# Mutating a minibinder against a phytanoyl-CoA dioxygenase family protein

The surface in question is a largely hydrophobic stretch of a phytanoyl-CoA dioxygenase family protein from Phenylobacterium sp., spanning the helical N-terminal region, a strand edge, and the neighboring sheet and loops. A 75-residue minibinder wraps it with helices and a short strand. All structures and binding effects here are inferred by computation, not observed in experiments.

Target: MLPAYLFGALQQALQEEGFLDPLAGEFVTGEEGRGEPDVYWRVVRPDSPSDVGSIHADKWFWDLLGFDFPADMQRVKVWLPLLQDDDNPSLMVLPGSHLRDFHYTSFVNHLGHRKPQYADEDITDRLIPAPVRTGQAVVFNDRLLHGGRSTGVLRISLEFTLACRPRV

Starting binder: KLYLNLEKVDVIIFDFFDPEIAKKVKEKALEALKEDPDDLNALLAVIGAEVVLGEDQDEYIEKYLKVEEKIEYIF

Backbone model:
């Protein structure tokens, strides 16, 4: 759980950009989908590929948990690098991947939690870095395939999910 | 104000934190570190704020890494 001063700063920035609808209370929360916000730190050490998770779509995590979600809203990930090598951005995405489904399996991790695992064609050489710089944020829907990479620079990032209503 | 149409584009990128927000975050995180010098959230918040402010991060990166060495993480 983030301290209130950091969460307040995130909330203020999101309100100023018009992302919150309805207002500031629409962070997706917990593994259960509504309520208290889940905001995560990610730290990837220099030259440490083991610190990087596998390629996935966030929708898979939600689907495995079986959460209901309002049909008139969408989940979007907000990812923001607080520290990275801006010449070699750490977030890797597969362009166009939000437009189709990919196969995945599941496994139980060392904490007993069921997690998705990519199980489709090899797309490693088609991943590109999202061109986001430190201090910026990148937003993508829960169907976009993404992962990370380790570089020669320490990476610190924040990420969270919003429930948003599409603009009409 | 902001248009979200994530069906036609892969990502949307925007400026998020400005220096005024970063300054307030740093002040509060430093207050938290007075109470608990090993507060990982506060250490990371100072580092992130220093990046936005264009300040040197070495001191708090070193402190963060030392605290991380003391703690077992569950993956």
């Amino acid at each position: 759980m983030l301290p209130a001063y950091l969460f307040g700063a995130l909330q203020q920035a999101l309100q100023e950009e018009g992302f919150l609808d309805p207002l500031a209370g629409e962070f997706v929360t917990g593994e259960e989908g509504r309520g208290e916000p889940d905001v995560y730190w990610r730290v990837v050490r220099p030259d440490s590929p083991s610190d990087v998770g596998s390629i996935h779509a966030d929708k898979w995590f939600w689907d495995l948990l079986g959460f209901d979600f309002p049909a008139d809203m969408q989940r979007v990930k907000v990812w923001l690098p607080l520290l990275q090598d801006d010449d070699n951005p750490s977030l890797m995405v597969l362009p166009g991947s939000h437009l189709r489904d990919f196969h995945y399996t599941s496994f139980v991790n060392h904490l007993g939690h069921r997690k998705p695992q990519y199980a489709d064609e090899d797309i490693t050489d088609r991943l590109i870095p999202a061109p986001v710089r430190t201090g910026q944020a990148v937003v993508f829907n829960d169907r976009l395939l993404h992962g990370g990479r380790s570089t020669g620079v320490l990476r610190i990032s924040l990420e969270f999910t919003l429930a948003c209503r599409p603009r009409v | 104000k902001l248009y979200l149409n994530l069906e036609k584009v892969d990502v949307i990128i925007f400026d998020f934190f400005d220096p005024e927000i970063a300054k307030k975050v740093k002040e509060k995180a430093l207050e938290a570190l007075k109470e608990d010098p090993d507060d990982l959230n506060a250490l990371l918040a100072v580092i992130g704020a220093e990046v936005v402010l264009g300040e040197d991060q070495d001191e708090y990166i070193e402190k963060y890494l030392k605290v991380e060495e003391k703690i077992e993480y569950i993956f």

Each variant is made from, and compared with, the working design, meaning the best binder so far. Mutations always refer to the binder.

1. Q: Is E7K+I61V predicted to be neutral for binding? A: No, detrimental. The backbone of binder E7 hydrogen-bonds to target H98, whereas lysine only grazes that area. Binder L6 also loses its bond to H98, although binder D10 gains one. V61 still meets target L154, so the disturbance around H98 seems the likelier cause.

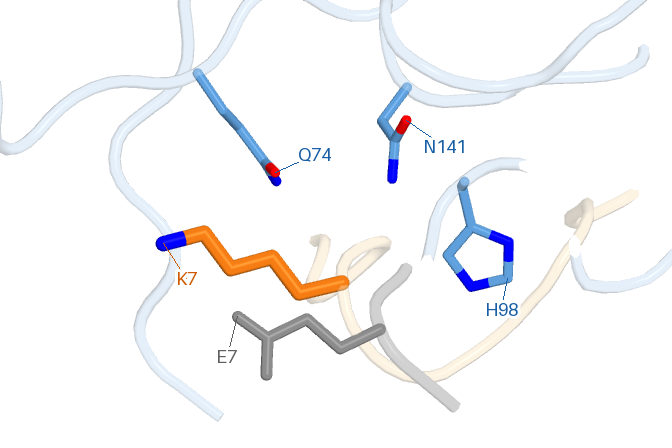
E7K beside target Q74, H98 and N141, with the old side chain gray, the new one orange and target residues blue. In every panel, a dashed line is a polar contact in that particular model; the description keeps to bonds found in a majority of the models.

2. Q: Does E7K+N41Y leave predicted binding better or worse? A: Much worse. K7 again lacks the bond to target H98. In the binder's third helix, N41 hydrogen-bonds to target W41; tyrosine lies against target M1, P3 and W41 without that bond. Binder I21 also leaves target A9 and Q12, perhaps because the bulky ring nudges the helices.

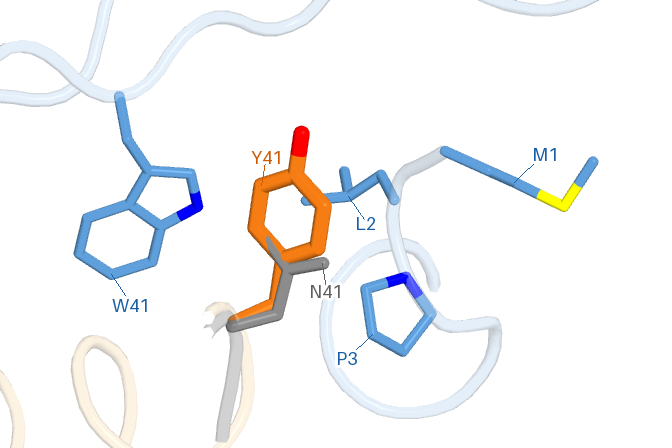
N41Y with target M1, L2, P3 and W41.

3. Q: Is V9A+N41V expected to bind better, worse or the same? A: Worse. Binder loop position 9 merely brushes target H98 either way. V41 keeps contact with target P3, but its hydrocarbon side chain cannot hydrogen-bond to target W41, a plausible source of the decline.

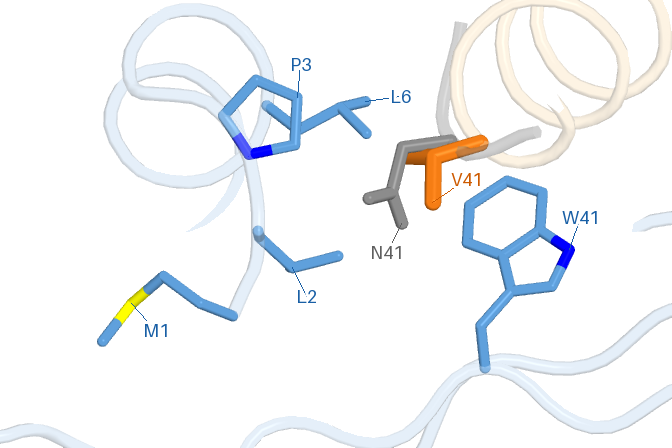
N41V with target M1, L2, P3, L6 and W41.

4. Q: How does L6I+F16N look for predicted binding? A: Very poor, and the model cannot place the binder reliably. In the working design, binder L6 rests against target V76, F140 and N141, while binder F16 fills a hydrophobic patch including target L10, L14 and L80. Small, polar asparagine probably suits that patch badly, though isoleucine's different branching may also matter.

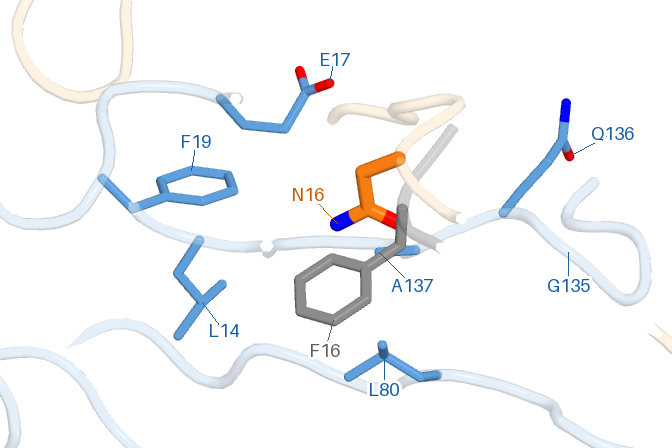
F16N with target L14, E17, F19, L80, G135, Q136 and A137.

5. Q: Is D10L+I12M predicted to be the better binder? A: No, far worse, with no trustworthy binding arrangement. Binder D10 normally sits against target P95 and hydrogen-bonds to the backbone of target G96, which a leucine side chain cannot do. Binder I12 pairs backbone to backbone with target V139, and methionine may support that strand less well.

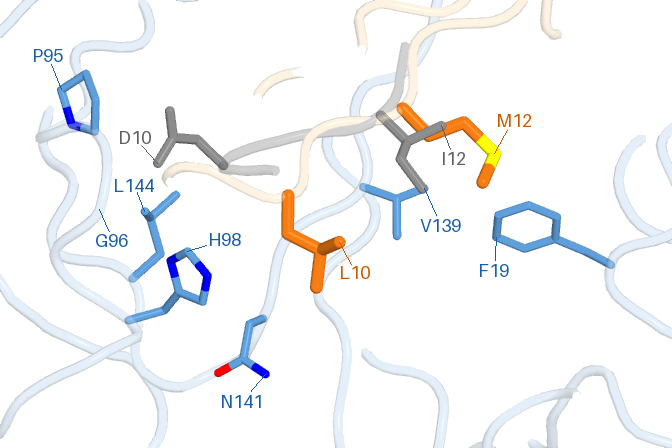
D10L and I12M with target F19, P95, G96, H98, V139, N141 and L144.

6. Q: Does D10L+I13Y+L44V leave modelled binding unchanged? A: No, it is very detrimental, and the binder's placement becomes uncertain. Besides removing the aspartate, it alters two hydrophobic contacts: binder I13 against target P131, V132, Q136 and V138, and binder L44 against target W41, V43 and I156. Tyrosine could crowd the former and valine underfill the latter, but the effects cannot be separated.

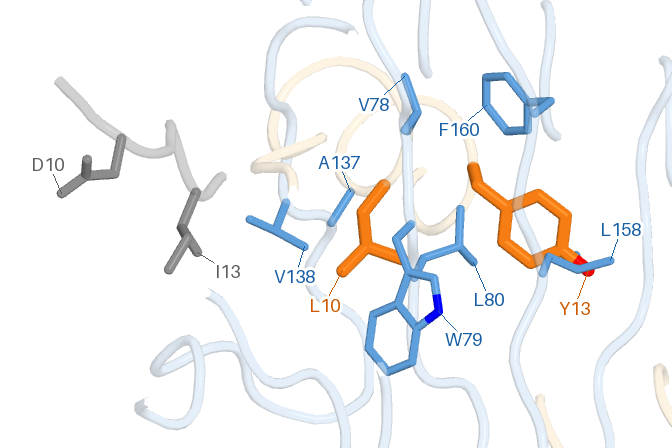
D10L and I13Y, overlaid on the earlier design's pose, with target V78, W79, L80, A137, V138, L158 and F160.

7. Q: Should we expect better or worse binding from K8E+N41S+A45L? A: Better, and this becomes the working design. S41 preserves the hydrogen bond to target W41 that tyrosine and valine lose. One helical turn along, leucine reaches target P3 and W41, where alanine made only glancing contacts. E8 just skims target H98. A small polar residue beside a larger hydrophobic one appears to suit the tryptophan, though the credit belongs to the set.

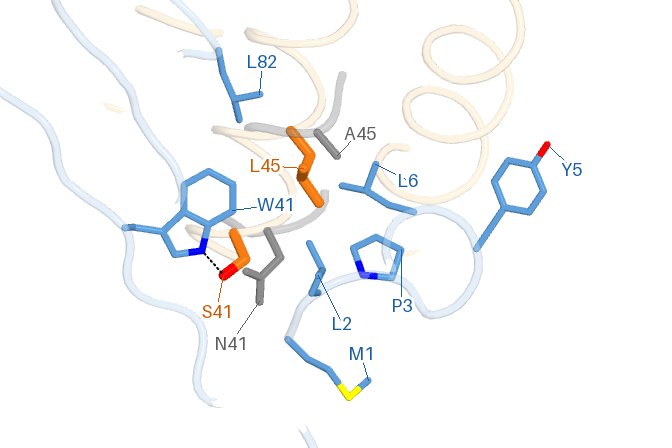
N41S and A45L with target M1, L2, P3, Y5, L6, W41 and L82.

8. Q: Would L4Q+I13W+F14Y be predicted to bind better, worse or the same? A: Far worse, with no dependable model of the complex. Binder L4 and F14 both lean on target F19, and F14 also touches target L14, E17, A137 and V139. The mutations bring polar groups to this mostly greasy surface and a large ring to strand position 13. Any of them could be responsible.

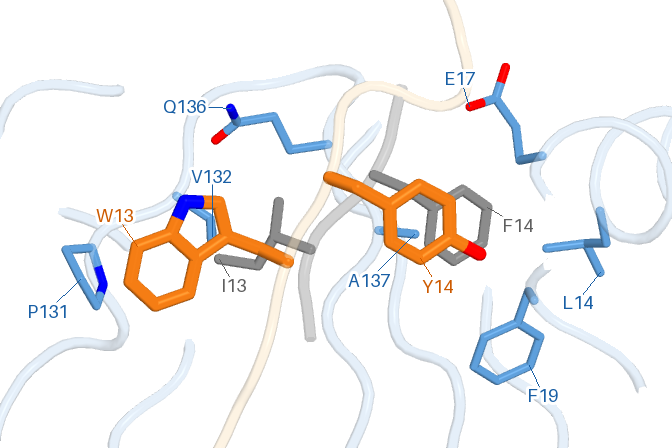
F14Y and I13W with target L14, E17, F19, P131, V132, Q136 and A137.

9. Q: What is the binding forecast for I13M+I47A? A: Very poor. M13 retains target P131, V132 and V138 but loses Q136. In the third helix, alanine hardly reaches target I156, which isoleucine covered, and binder V51 slips off target T134. Thinner hydrophobic packing may be the problem, despite some new contacts elsewhere.

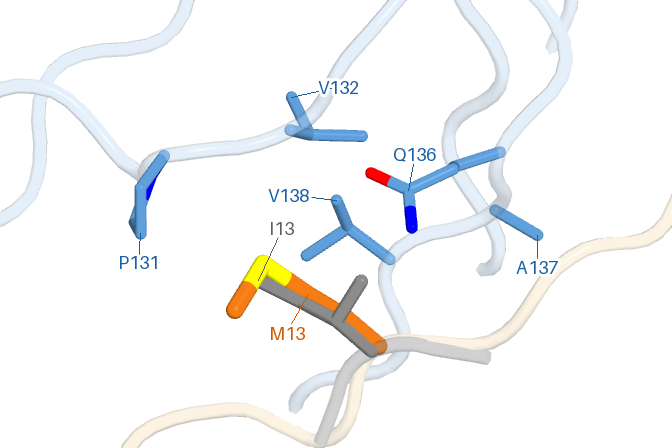
I13M with target P131, V132, Q136, A137 and V138.

10. Q: Is L6I+F14D+F75Q the stronger binder in the prediction? A: No, it is much weaker, and the binder shifts. I6 keeps target N141 but loses V76 and F140. D14 hydrogen-bonds to target Q136, giving up phenylalanine's hydrophobic contacts and the backbone pairing with target A137. Position 75 has no lasting contact either way. A charge at position 14 probably costs more than the new bond returns.

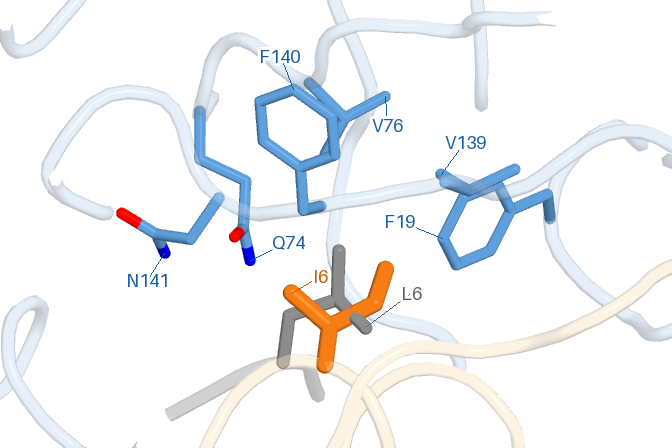
L6I with target F19, Q74, V76, V139, F140 and N141.

11. Q: Is N5Q+L45D computed to be neutral? A: No, strongly detrimental. Position 5 has no stable target contact before or after. D45 still touches target P3 but loses target W41, and binder L4 and I12 come away from target F19. The inference is that position 45 is better served by a hydrophobic side chain than by a carboxylate.

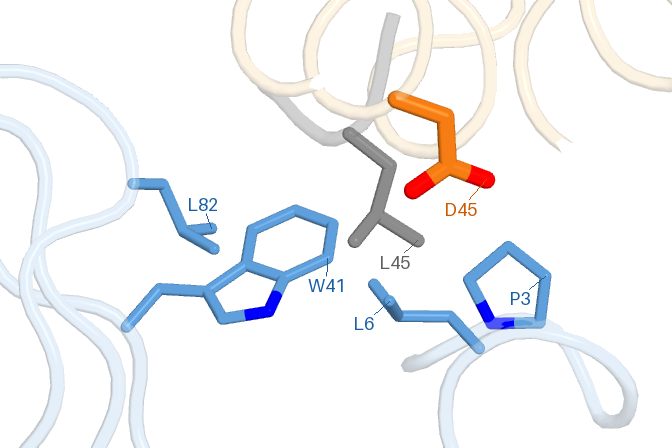
L45D with target P3, L6, W41 and L82.

12. Q: Does V9S+L65F make modelled binding better or worse? A: Better, so both mutations carry forward. Position 9 keeps its backbone hydrogen bond to target H98. In the binder's fourth helix, L65 makes no consistent contact, while phenylalanine reaches target V43, R45 and L154. The broad ring plausibly extends the buried surface, although it is not tested alone.

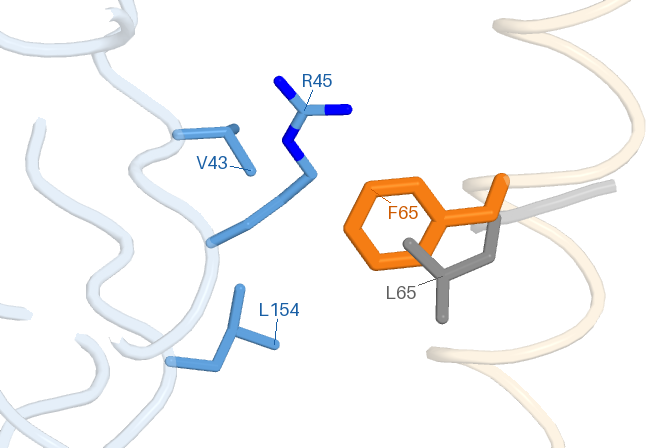
L65F with target V43, R45 and L154.

13. Q: Is K1S+V52I expected to be better, worse or the same? A: Better, and it takes over as the working design. Binder K1 sits close to target R167, positive against positive; serine removes that side-chain charge and hydrogen-bonds to target E26. V52 only grazes target G135, whereas the longer isoleucine settles against target T134. Both mutations may help.

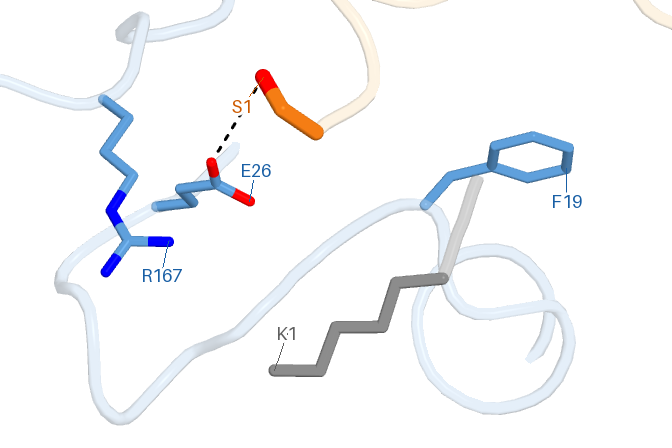
K1S, with the old binder overlaid on the new pose, near target F19, E26 and R167.

14. Q: How does L2N+I21L look in the binding prediction? A: Unremarkable, with binding about unchanged, so neither mutation is kept. Binder L2 touches target L14 and F19 and pairs with the F19 backbone; asparagine largely gives this up. Meanwhile, L21 makes fuller contact with target Y5 and A9 than isoleucine did. The loss and gain may cancel.

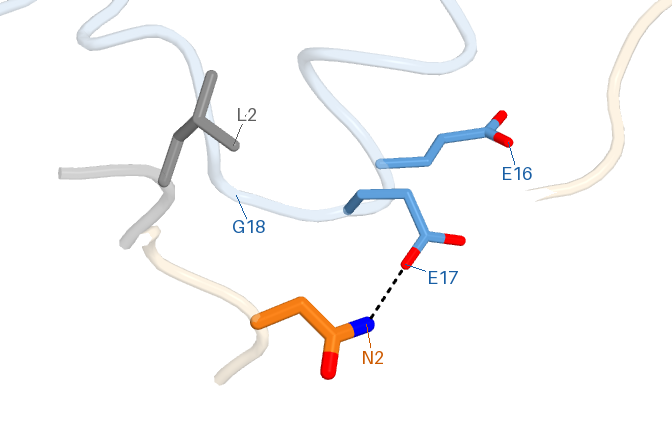
L2N, with the old binder overlaid on the new pose, near target E16, E17 and G18.

15. Q: Is L6Y+D10N+D18Q predicted to be the better binder? A: No, worse. Tyrosine loses binder L6's hold on target V76, V139, F140 and N141, perhaps because it is too large. N10 touches target H98 but lacks aspartate's hydrogen bonds to target G96 and H98, suggesting that the carboxylate matters. Position 18 stays off the target.

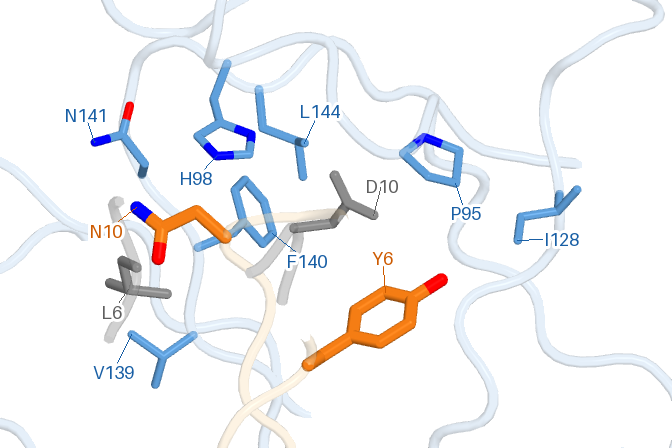
D10N and L6Y with target P95, H98, I128, V139, F140, N141 and L144.

16. Q: Is V51H+Q57K neutral for predicted binding? A: No, detrimental. H51 meets target L83 and T134 just as valine does, position 57 remains out of contact, and binder F14 loses target L10. These contacts do not readily explain the decline.

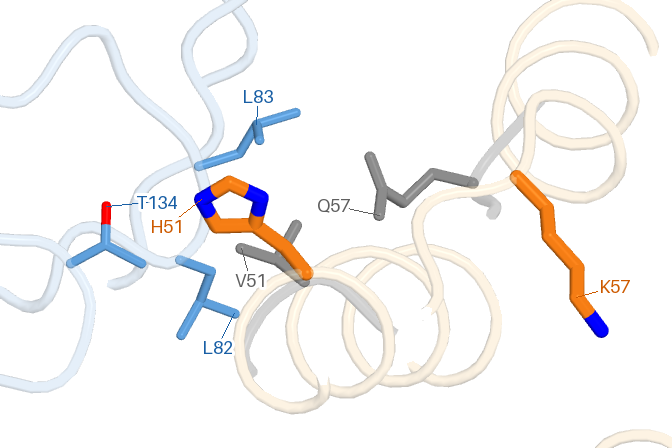
V51H and Q57K with target L82, L83 and T134.

The best design overall is variant 13, which carries K1S+K8E+V9S+N41S+A45L+V52I+L65F. It is predicted to bind far better than the starting binder, with a confidently modelled interface.

Final binder: SLYLNLEESDVIIFDFFDPEIAKKVKEKALEALKEDPDDLSALLLVIGAEVILGEDQDEYIEKYFKVEEKIEYIF

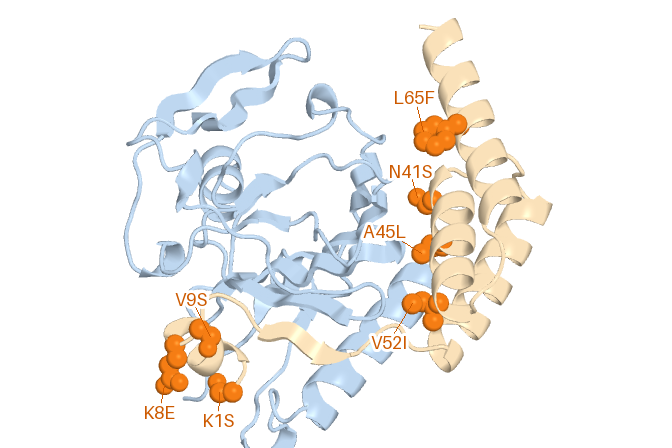
The whole final complex, with the target pale blue, the binder pale orange, and side chains that differ from the start as orange spheres.

So what does this target want? The predictions favor a binder strand and loop whose backbone pairs with target V139, A137 and G135, carrying hydrophobic I12, I13, F14, F16 and F17. Ahead of that strand, they favor binder L6 against target V76 and F140, and binder D10 bonding to target G96 and H98.

Along the binder's later helices, they favor a small hydrogen-bonding residue at 41 and leucine at 45 beside target W41, aliphatic side chains at 44, 47, 51 and 52, and an aromatic ring at 65. Position 1 seems best neutral and polar, given nearby target R167.

Since every variant combines mutations, the warnings are tentative. The predictions argue against polar or charged replacements at binder positions 14, 16 and 45, lysine at 7, reshaping L6 or I13, shrinking L44 or I47, and giving up the side-chain hydrogen bonds at 10 and 41.